# Changing a nanobody's interface with a bacterial response regulator

The target is a bacterial response regulator: MKKILIVDDSVSIANAMRRALESLRYEVETLHESATFFDGRVTAFDPDLLILDINMPRFDGFYVLEMAKKINTCPRAKFLMCSTKIFEQDLNRARSLGADDFLIKPFNAAELTAKISALIGPP

The starting nanobody, numbered sequentially along its chain: EVQLVESGGGLVQAGGSLRLSCVASGIITDDTILAWYRQPPGNERDWVATIFGDRTVYADSVKGRFTVSRDNAKNTLYLQMNSLEPEDTATYYCWDPENRIWGQGTLVTVSS

Modelled complex:
Amino acid sequence: MKKILIVDDSVSIANAMRRALESLRYEVETLHESATFFDGRVTAFDPDLLILDINMPRFDGFYVLEMAKKINTCPRAKFLMCSTKIFEQDLNRARSLGADDFLIKPFNAAELTAKISALIGPP
Amino acid sequence: EVQLVESGGGLVQAGGSLRLSCVASGIITDDTILAWYRQPPGNERDWVATIFGDRTVYADSVKGRFTVSRDNAKNTLYLQMNSLEPEDTATYYCWDPENRIWGQGTLVTVSS
Repeated sequence: MKKILIVDDSVSIANAMRRALESLRYEVETLHESATFFDGRVTAFDPDLLILDINMPRFDGFYVLEMAKKINTCPRAKFLMCSTKIFEQDLNRARSLGADDFLIKPFNAAELTAKISALIGPP
Repeated sequence: EVQLVESGGGLVQAGGSLRLSCVASGIITDDTILAWYRQPPGNERDWVATIFGDRTVYADSVKGRFTVSRDNAKNTLYLQMNSLEPEDTATYYCWDPENRIWGQGTLVTVSS
């Protein structure tokens, strides 16, 4: 069973994504405080995919991505960046830091599923 | 084998100050990521603050009252706690995410 971690400070958005992905038989966890990303629970979950929101308080998604790559957290996981608005320089920055793909809010379930299937395959 | 040892905890009155230390057996540099967490009695471990490079970030509950610093020559991370409140009562832990090492913790009790 493929494992997905959703890191998003919006509880409602994260839970909506979790419900959609669990209905497709992915194993899903959520994390709403990005500053706790590195406390060991993410590594213990061992996700195949991280859906990482960019706009979060304290550690934004760029900072989490950069730190995760520097200390080799979940080195086999794919990183899907997620945002309501992305400028071209943000896309370039995320790619240079090692992001695997991007998803722009708002999106429907079909768009979410297509991105996930392309990155990690079926559940 | 890397170890982290916290010290400086104790009993302090509300409004008081306390400085915690975390001594690492390994070398601390400007590139070392280190964090403070705390576990209130009967609760889960909560993030307090992180230092990486020249950037420090704090939980909202402690921002403006707590300050993280490090002394690379002593391989020591500090947590200066000012304007302490009873809600700050917890066991405080030092965390090294790169090596995945927790310290043993030091207890801080803030009396009203």

All structures and binding outcomes here are computed predictions, not measurements.

## CDR1 and CDR2

The first design carries I33→K/R55→E/Y58→P, and it seems from the prediction to bind far less strongly than its parent, the starting nanobody. In the parent, I33 in CDR1 rests on target M67, while R55 in CDR2 lies against target Y63 and hydrogen-bonds to the backbone of target R58. The variant has no reliable placement. A charge beside methionine, a charge reversal or a backbone-restricting proline could each be responsible.

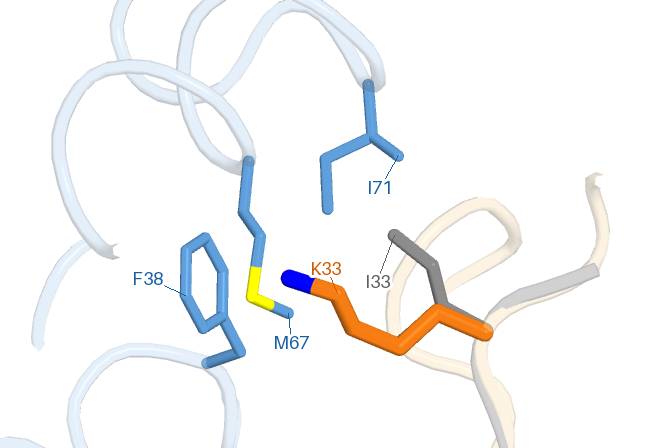
I33→K overlaid on the parent's pose near target F38, M67 and I71, with the old side chain gray, the new one orange and target residues blue. These views use one predicted model apiece and draw its polar contacts as dashes; the description keeps to bonds found in a majority of the models.

With R55→V alone, the predicted interface is worse than the parent's, and the pose is uncertain. Short, branched valine probably cannot replace arginine's reach to target Y63 and the R58 backbone.

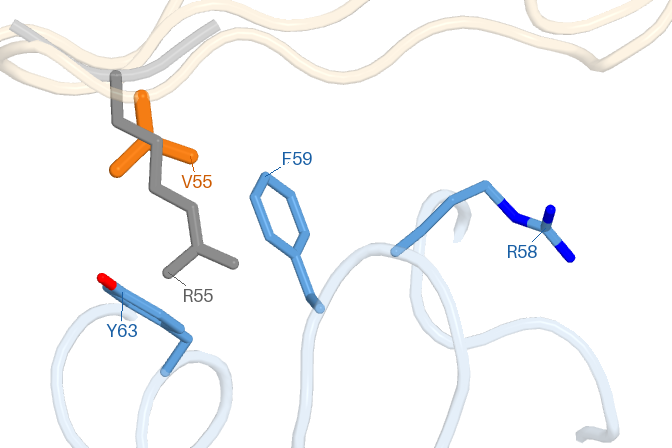
R55→V beside target R58, F59 and Y63.

For G53→R in CDR2, the predicted consequence for complex formation is a gain. Glycine makes no lasting contact, whereas arginine reaches E66 on a target helix and forms a salt bridge, the likely source of the benefit. This design becomes the parent.

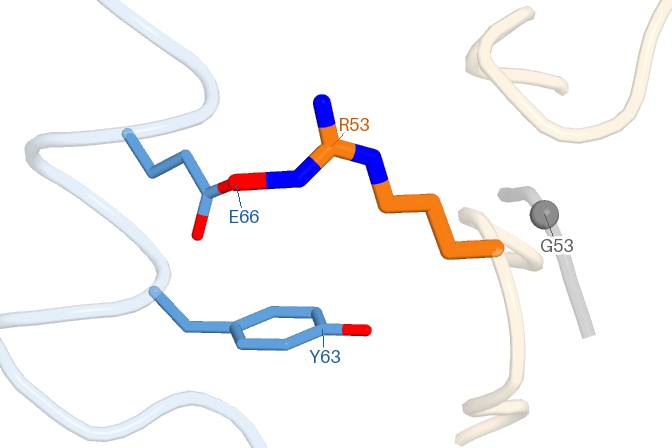
G53→R with target Y63 and E66.

In this model, I33→S/F52→M/T56→I/V57→G appears to leave the nanobody better at binding. F52 lies against target Y63, M67 and K70; flexible M52 gives up K70 and adds F38 and F59, suggesting a better fit to this hydrophobic cluster. S33 keeps target M67 but loses I71, G57 eases off target R58 and F59, and I56 only grazes F59.

Elsewhere, binder W47 gains target E33, while binder D31 and P97 lose their packing against K70 and I71, respectively. No single change can be credited here, and all four are carried forward.

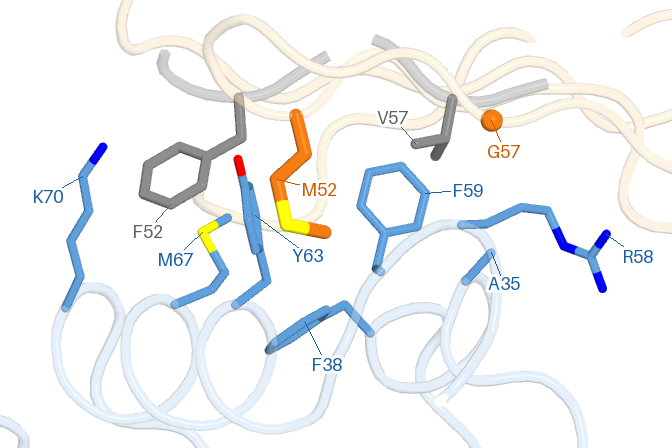
F52→M/V57→G among target F38, R58, F59, Y63 and M67.

In silico, the affinity of the D54→T variant declines sharply relative to the parent. D54 in CDR2 only brushes target Y63, so its contacts do not explain why the variant has no dependable pose.

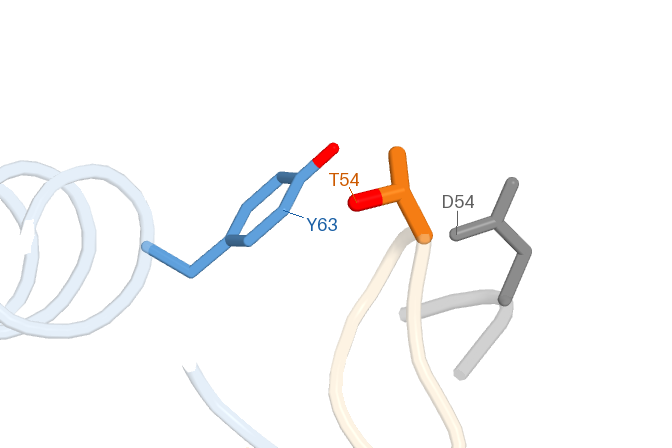
D54→T next to target Y63.

## CDR3

The predicted binding outlook for E98→D is strongly negative. E98 forms a salt bridge with target K70 and lies along M67 and I71, but the variant cannot be placed with confidence. Aspartate keeps the charge and is one methylene shorter, which suggests that reach matters here.

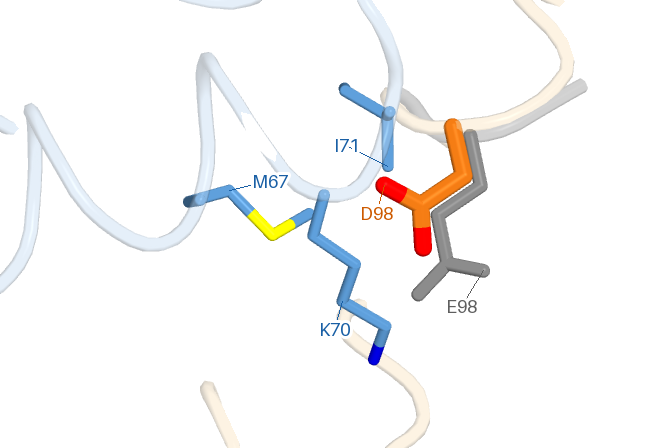
E98→D overlaid on the parent's pose near target M67, K70 and I71.

The P97→M variant seems, as modelled, to bind more strongly than the parent. Both residues contact target F38, but binder Y37 gains a hydrogen bond to target D39, while binder R55 loses its bond to the target R58 backbone. Replacing rigid proline may let the interface settle differently. M97 is kept.

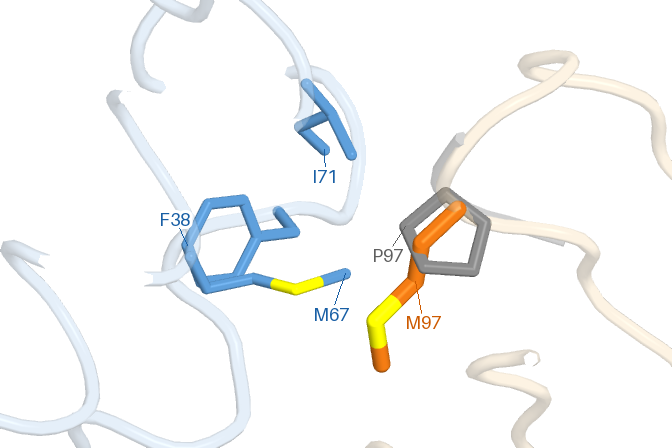
P97→M with target F38, M67 and I71.

## Charged positions across the loops

For D31→E/R53→L/R55→H, the computed result is a large loss in binding. The parent's D31, R53 and R55 form salt bridges with target K70, E66 and D60, respectively. The variant sits differently: E31 has no stable partner, L53 meets target F59 and Y63, and H55 moves to target A35, T36 and D39. Those three charge pairs may help to orient the parent.

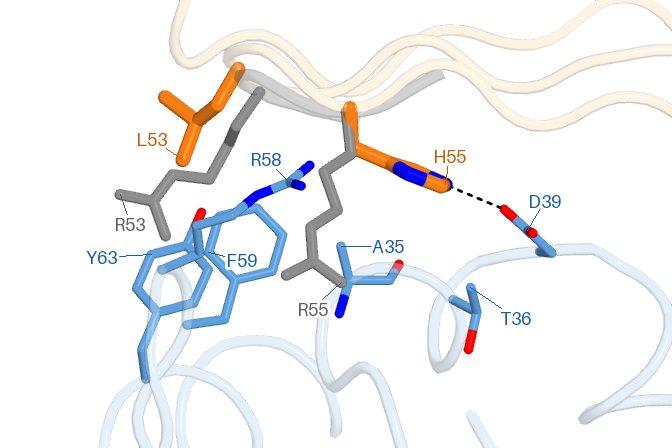
R53→L/R55→H near target A35, T36, D39, F59 and Y63, with the parent overlaid on the variant's pose.

In this model, D54→G/R55→D/E98→V appears to leave the nanobody far worse at binding. In the current parent, D54 hydrogen-bonds to target Y63, R55 pairs with target D60, and E98 touches target I71. None of the replacements holds a contact, and binder D31 also loses target K70. Repulsion between the new D55 and target D60 may contribute.

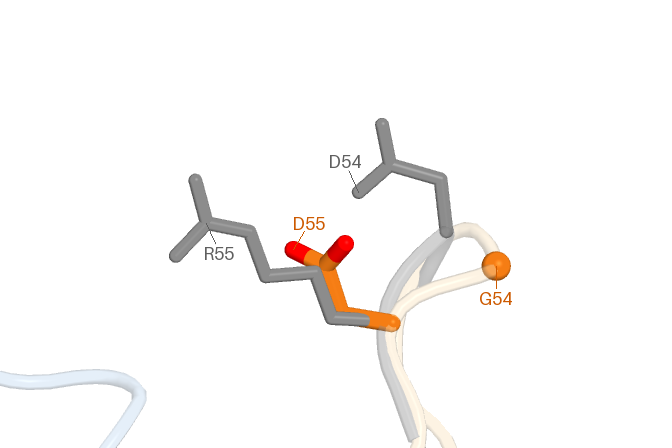
D54→G/R55→D, with the parent overlaid on the variant's pose and no target residue drawn.

In silico, the affinity of R100→K is about on par with the parent's. This CDR3 arginine only skims target I71, N72 and T73, and lysine makes no persistent contact, so there seems little to lose. The parent is unchanged.

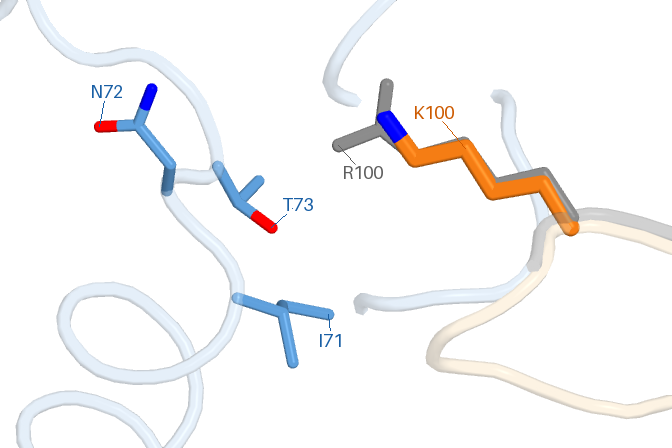
R100→K near target I71, N72 and T73.

For D31→F/M52→W/R55→Q/E98→W, the predicted outlook is very poor, and no trustworthy pose emerges. The changes remove salt bridges to target K70 and D60, and introduce bulky rings where M52 fits the hydrophobic cluster and E98 meets target I71. Either lost charge pairing or crowding could be to blame.

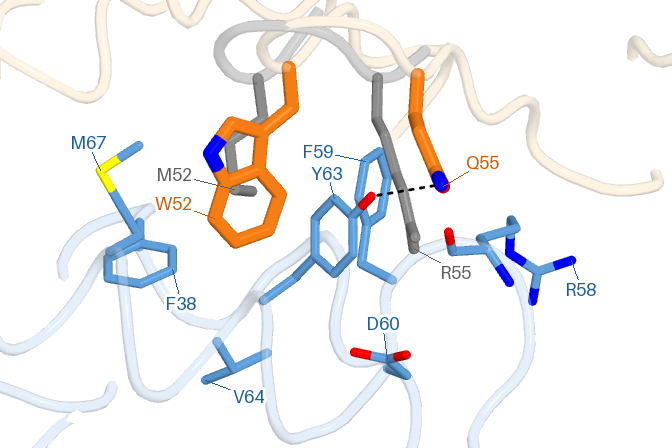
M52→W/R55→Q among target F38, F59, D60, Y63 and M67.

The M52→R/D54→N/R55→S variant is predicted to bind far less strongly than the parent, and its placement is unresolved. Arginine at 52 would bring a charge among target F38, F59, Y63 and M67, which is probably costly. Serine cannot keep the salt bridge to target D60, and asparagine may alter the hydrogen bonding to target Y63.

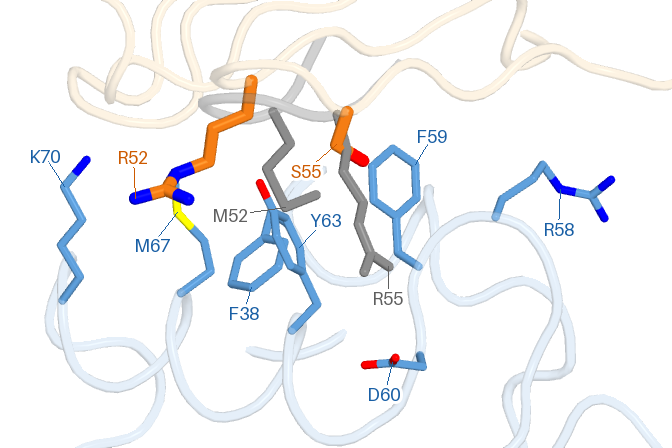
M52→R/R55→S overlaid on the parent's pose near target F38, F59, D60, Y63 and M67.

With D31→G/Y58→W/E98→Q, the modelled interface is worse than the parent's. W58, like tyrosine, only grazes target R58, and Q98 still rests on target I71. The clearest difference is that G31 lacks aspartate's salt bridge and backbone hydrogen bond to target K70, a plausible cause that this design does not isolate.

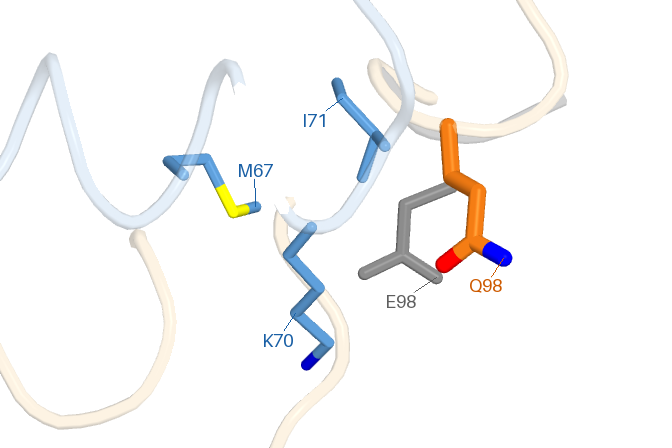
E98→Q with target M67, K70 and I71.

For D54→T/Y58→E/R100→K, the predicted effect on complex formation is a gain, and all three changes are carried forward. The contacts offer no clear reason: T54 loses the hydrogen bonds to target Y63, and K100 holds no contact. E58 might benefit from the opposite charge of target R58, but hardly touches it. Notice that D54→T alone is strongly unfavorable in an earlier parent, so its effect appears to depend on the surrounding sequence.

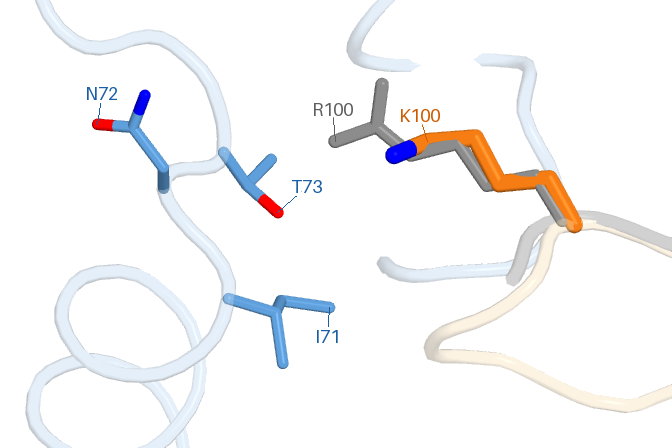
R100→K beside target I71, N72 and T73.

## CDR2 around target Y63

In this model, T54→Y appears to leave the nanobody worse at binding. Y54 gains a backbone hydrogen bond to target Y63, which threonine only brushes, so the contacts do not account for the loss. An extra hydrogen bond need not mean a better design.

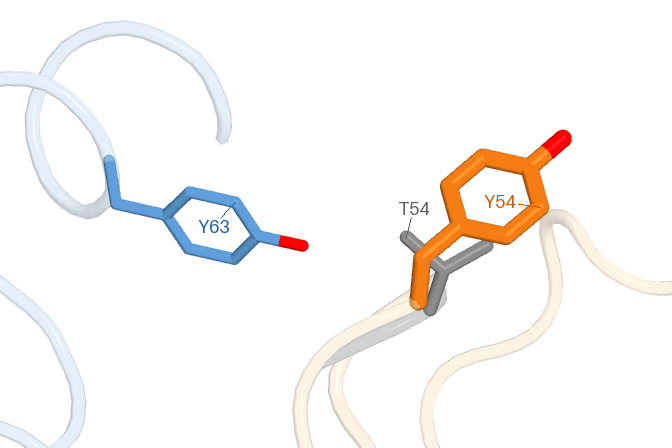
T54→Y next to target Y63.

In silico, affinity falls steeply with the reversion M52→F. Phenylalanine keeps target Y63 and M67 but loses F38, F59 and the backbone hydrogen bond to Y63. The salt bridges from binder D31 and R55 also disappear, as does the contact of R53 with target M67. This isolated change supports methionine at 52, probably because it bends to fit where a rigid ring cannot.

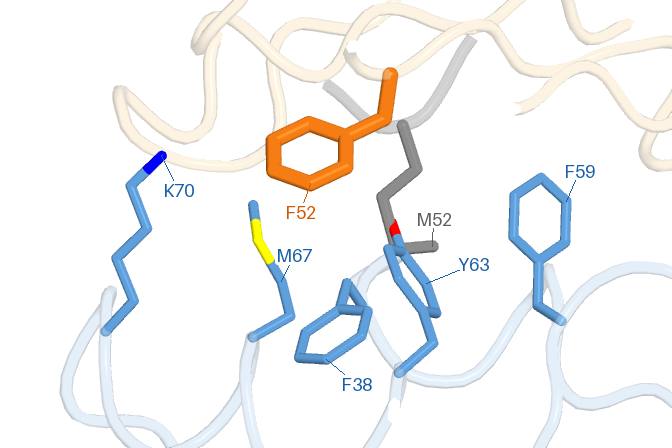
M52→F among target F38, F59, Y63, M67 and K70.

The predicted outlook for R53→L/R55→Y/I56→L is strongly negative, with no convincing pose. The parent's I56 is peripheral, so the likelier cause is removing both arginines. Leucine and tyrosine offer hydrophobic surface but cannot form salt bridges with target E66 and D60.

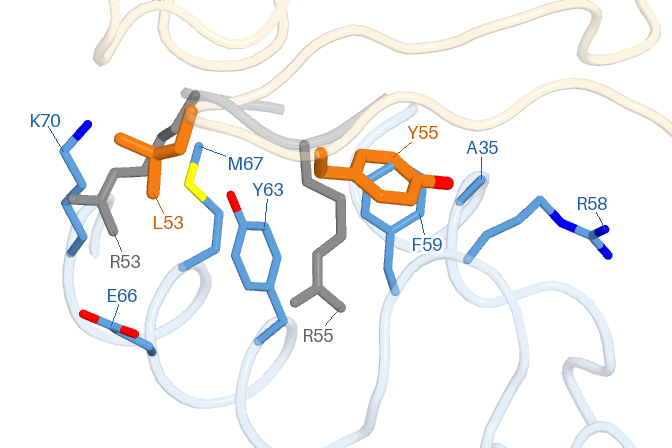
R53→L/R55→Y overlaid on the parent's pose near target F59, Y63, E66 and M67.

## The whole interface

The best design combines I33→S/F52→M/G53→R/D54→T/T56→I/V57→G/Y58→E/P97→M/R100→K. It has a confidently modelled interface and is predicted to bind far better than the starting nanobody.

Its sequence is: EVQLVESGGGLVQAGGSLRLSCVASGIITDDTSLAWYRQPPGNERDWVATIMRTRIGEADSVKGRFTVSRDNAKNTLYLQMNSLEPEDTATYYCWDMENKIWGQGTLVTVSS

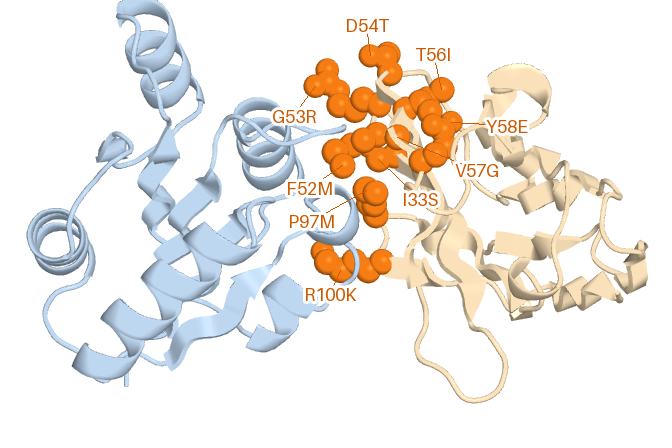
The final complex, with the target pale blue, the binder pale orange and side chains that differ from the start as orange spheres.

The predictions favor a flexible hydrophobic center, with binder M52 among target F38, F59, Y63 and M67, and binder W95 and M97 against F38. Binder T50 adds contact with target F59. The framework contributes too: Y37 hydrogen-bonds to target D39, W47 covers target E33, A35, T36 and R58, and binder D60 pairs with target R58. Positions 37, 47, 50, 60 and 95 are never varied, so their preferences remain untested.

Around that center, the predictions favor complementary charges with suitable reach: arginines at 53 and 55 for target E66 and D60, and aspartate at 31 and glutamate at 98 for target K70. They disfavor designs that put a ring or a charge at 52, strip out those salt bridges, shorten E98 or place tyrosine at 54. Position 100 accepts arginine or lysine, while position 54 shows that even a lightly contacting residue has to be judged in the context of its parent.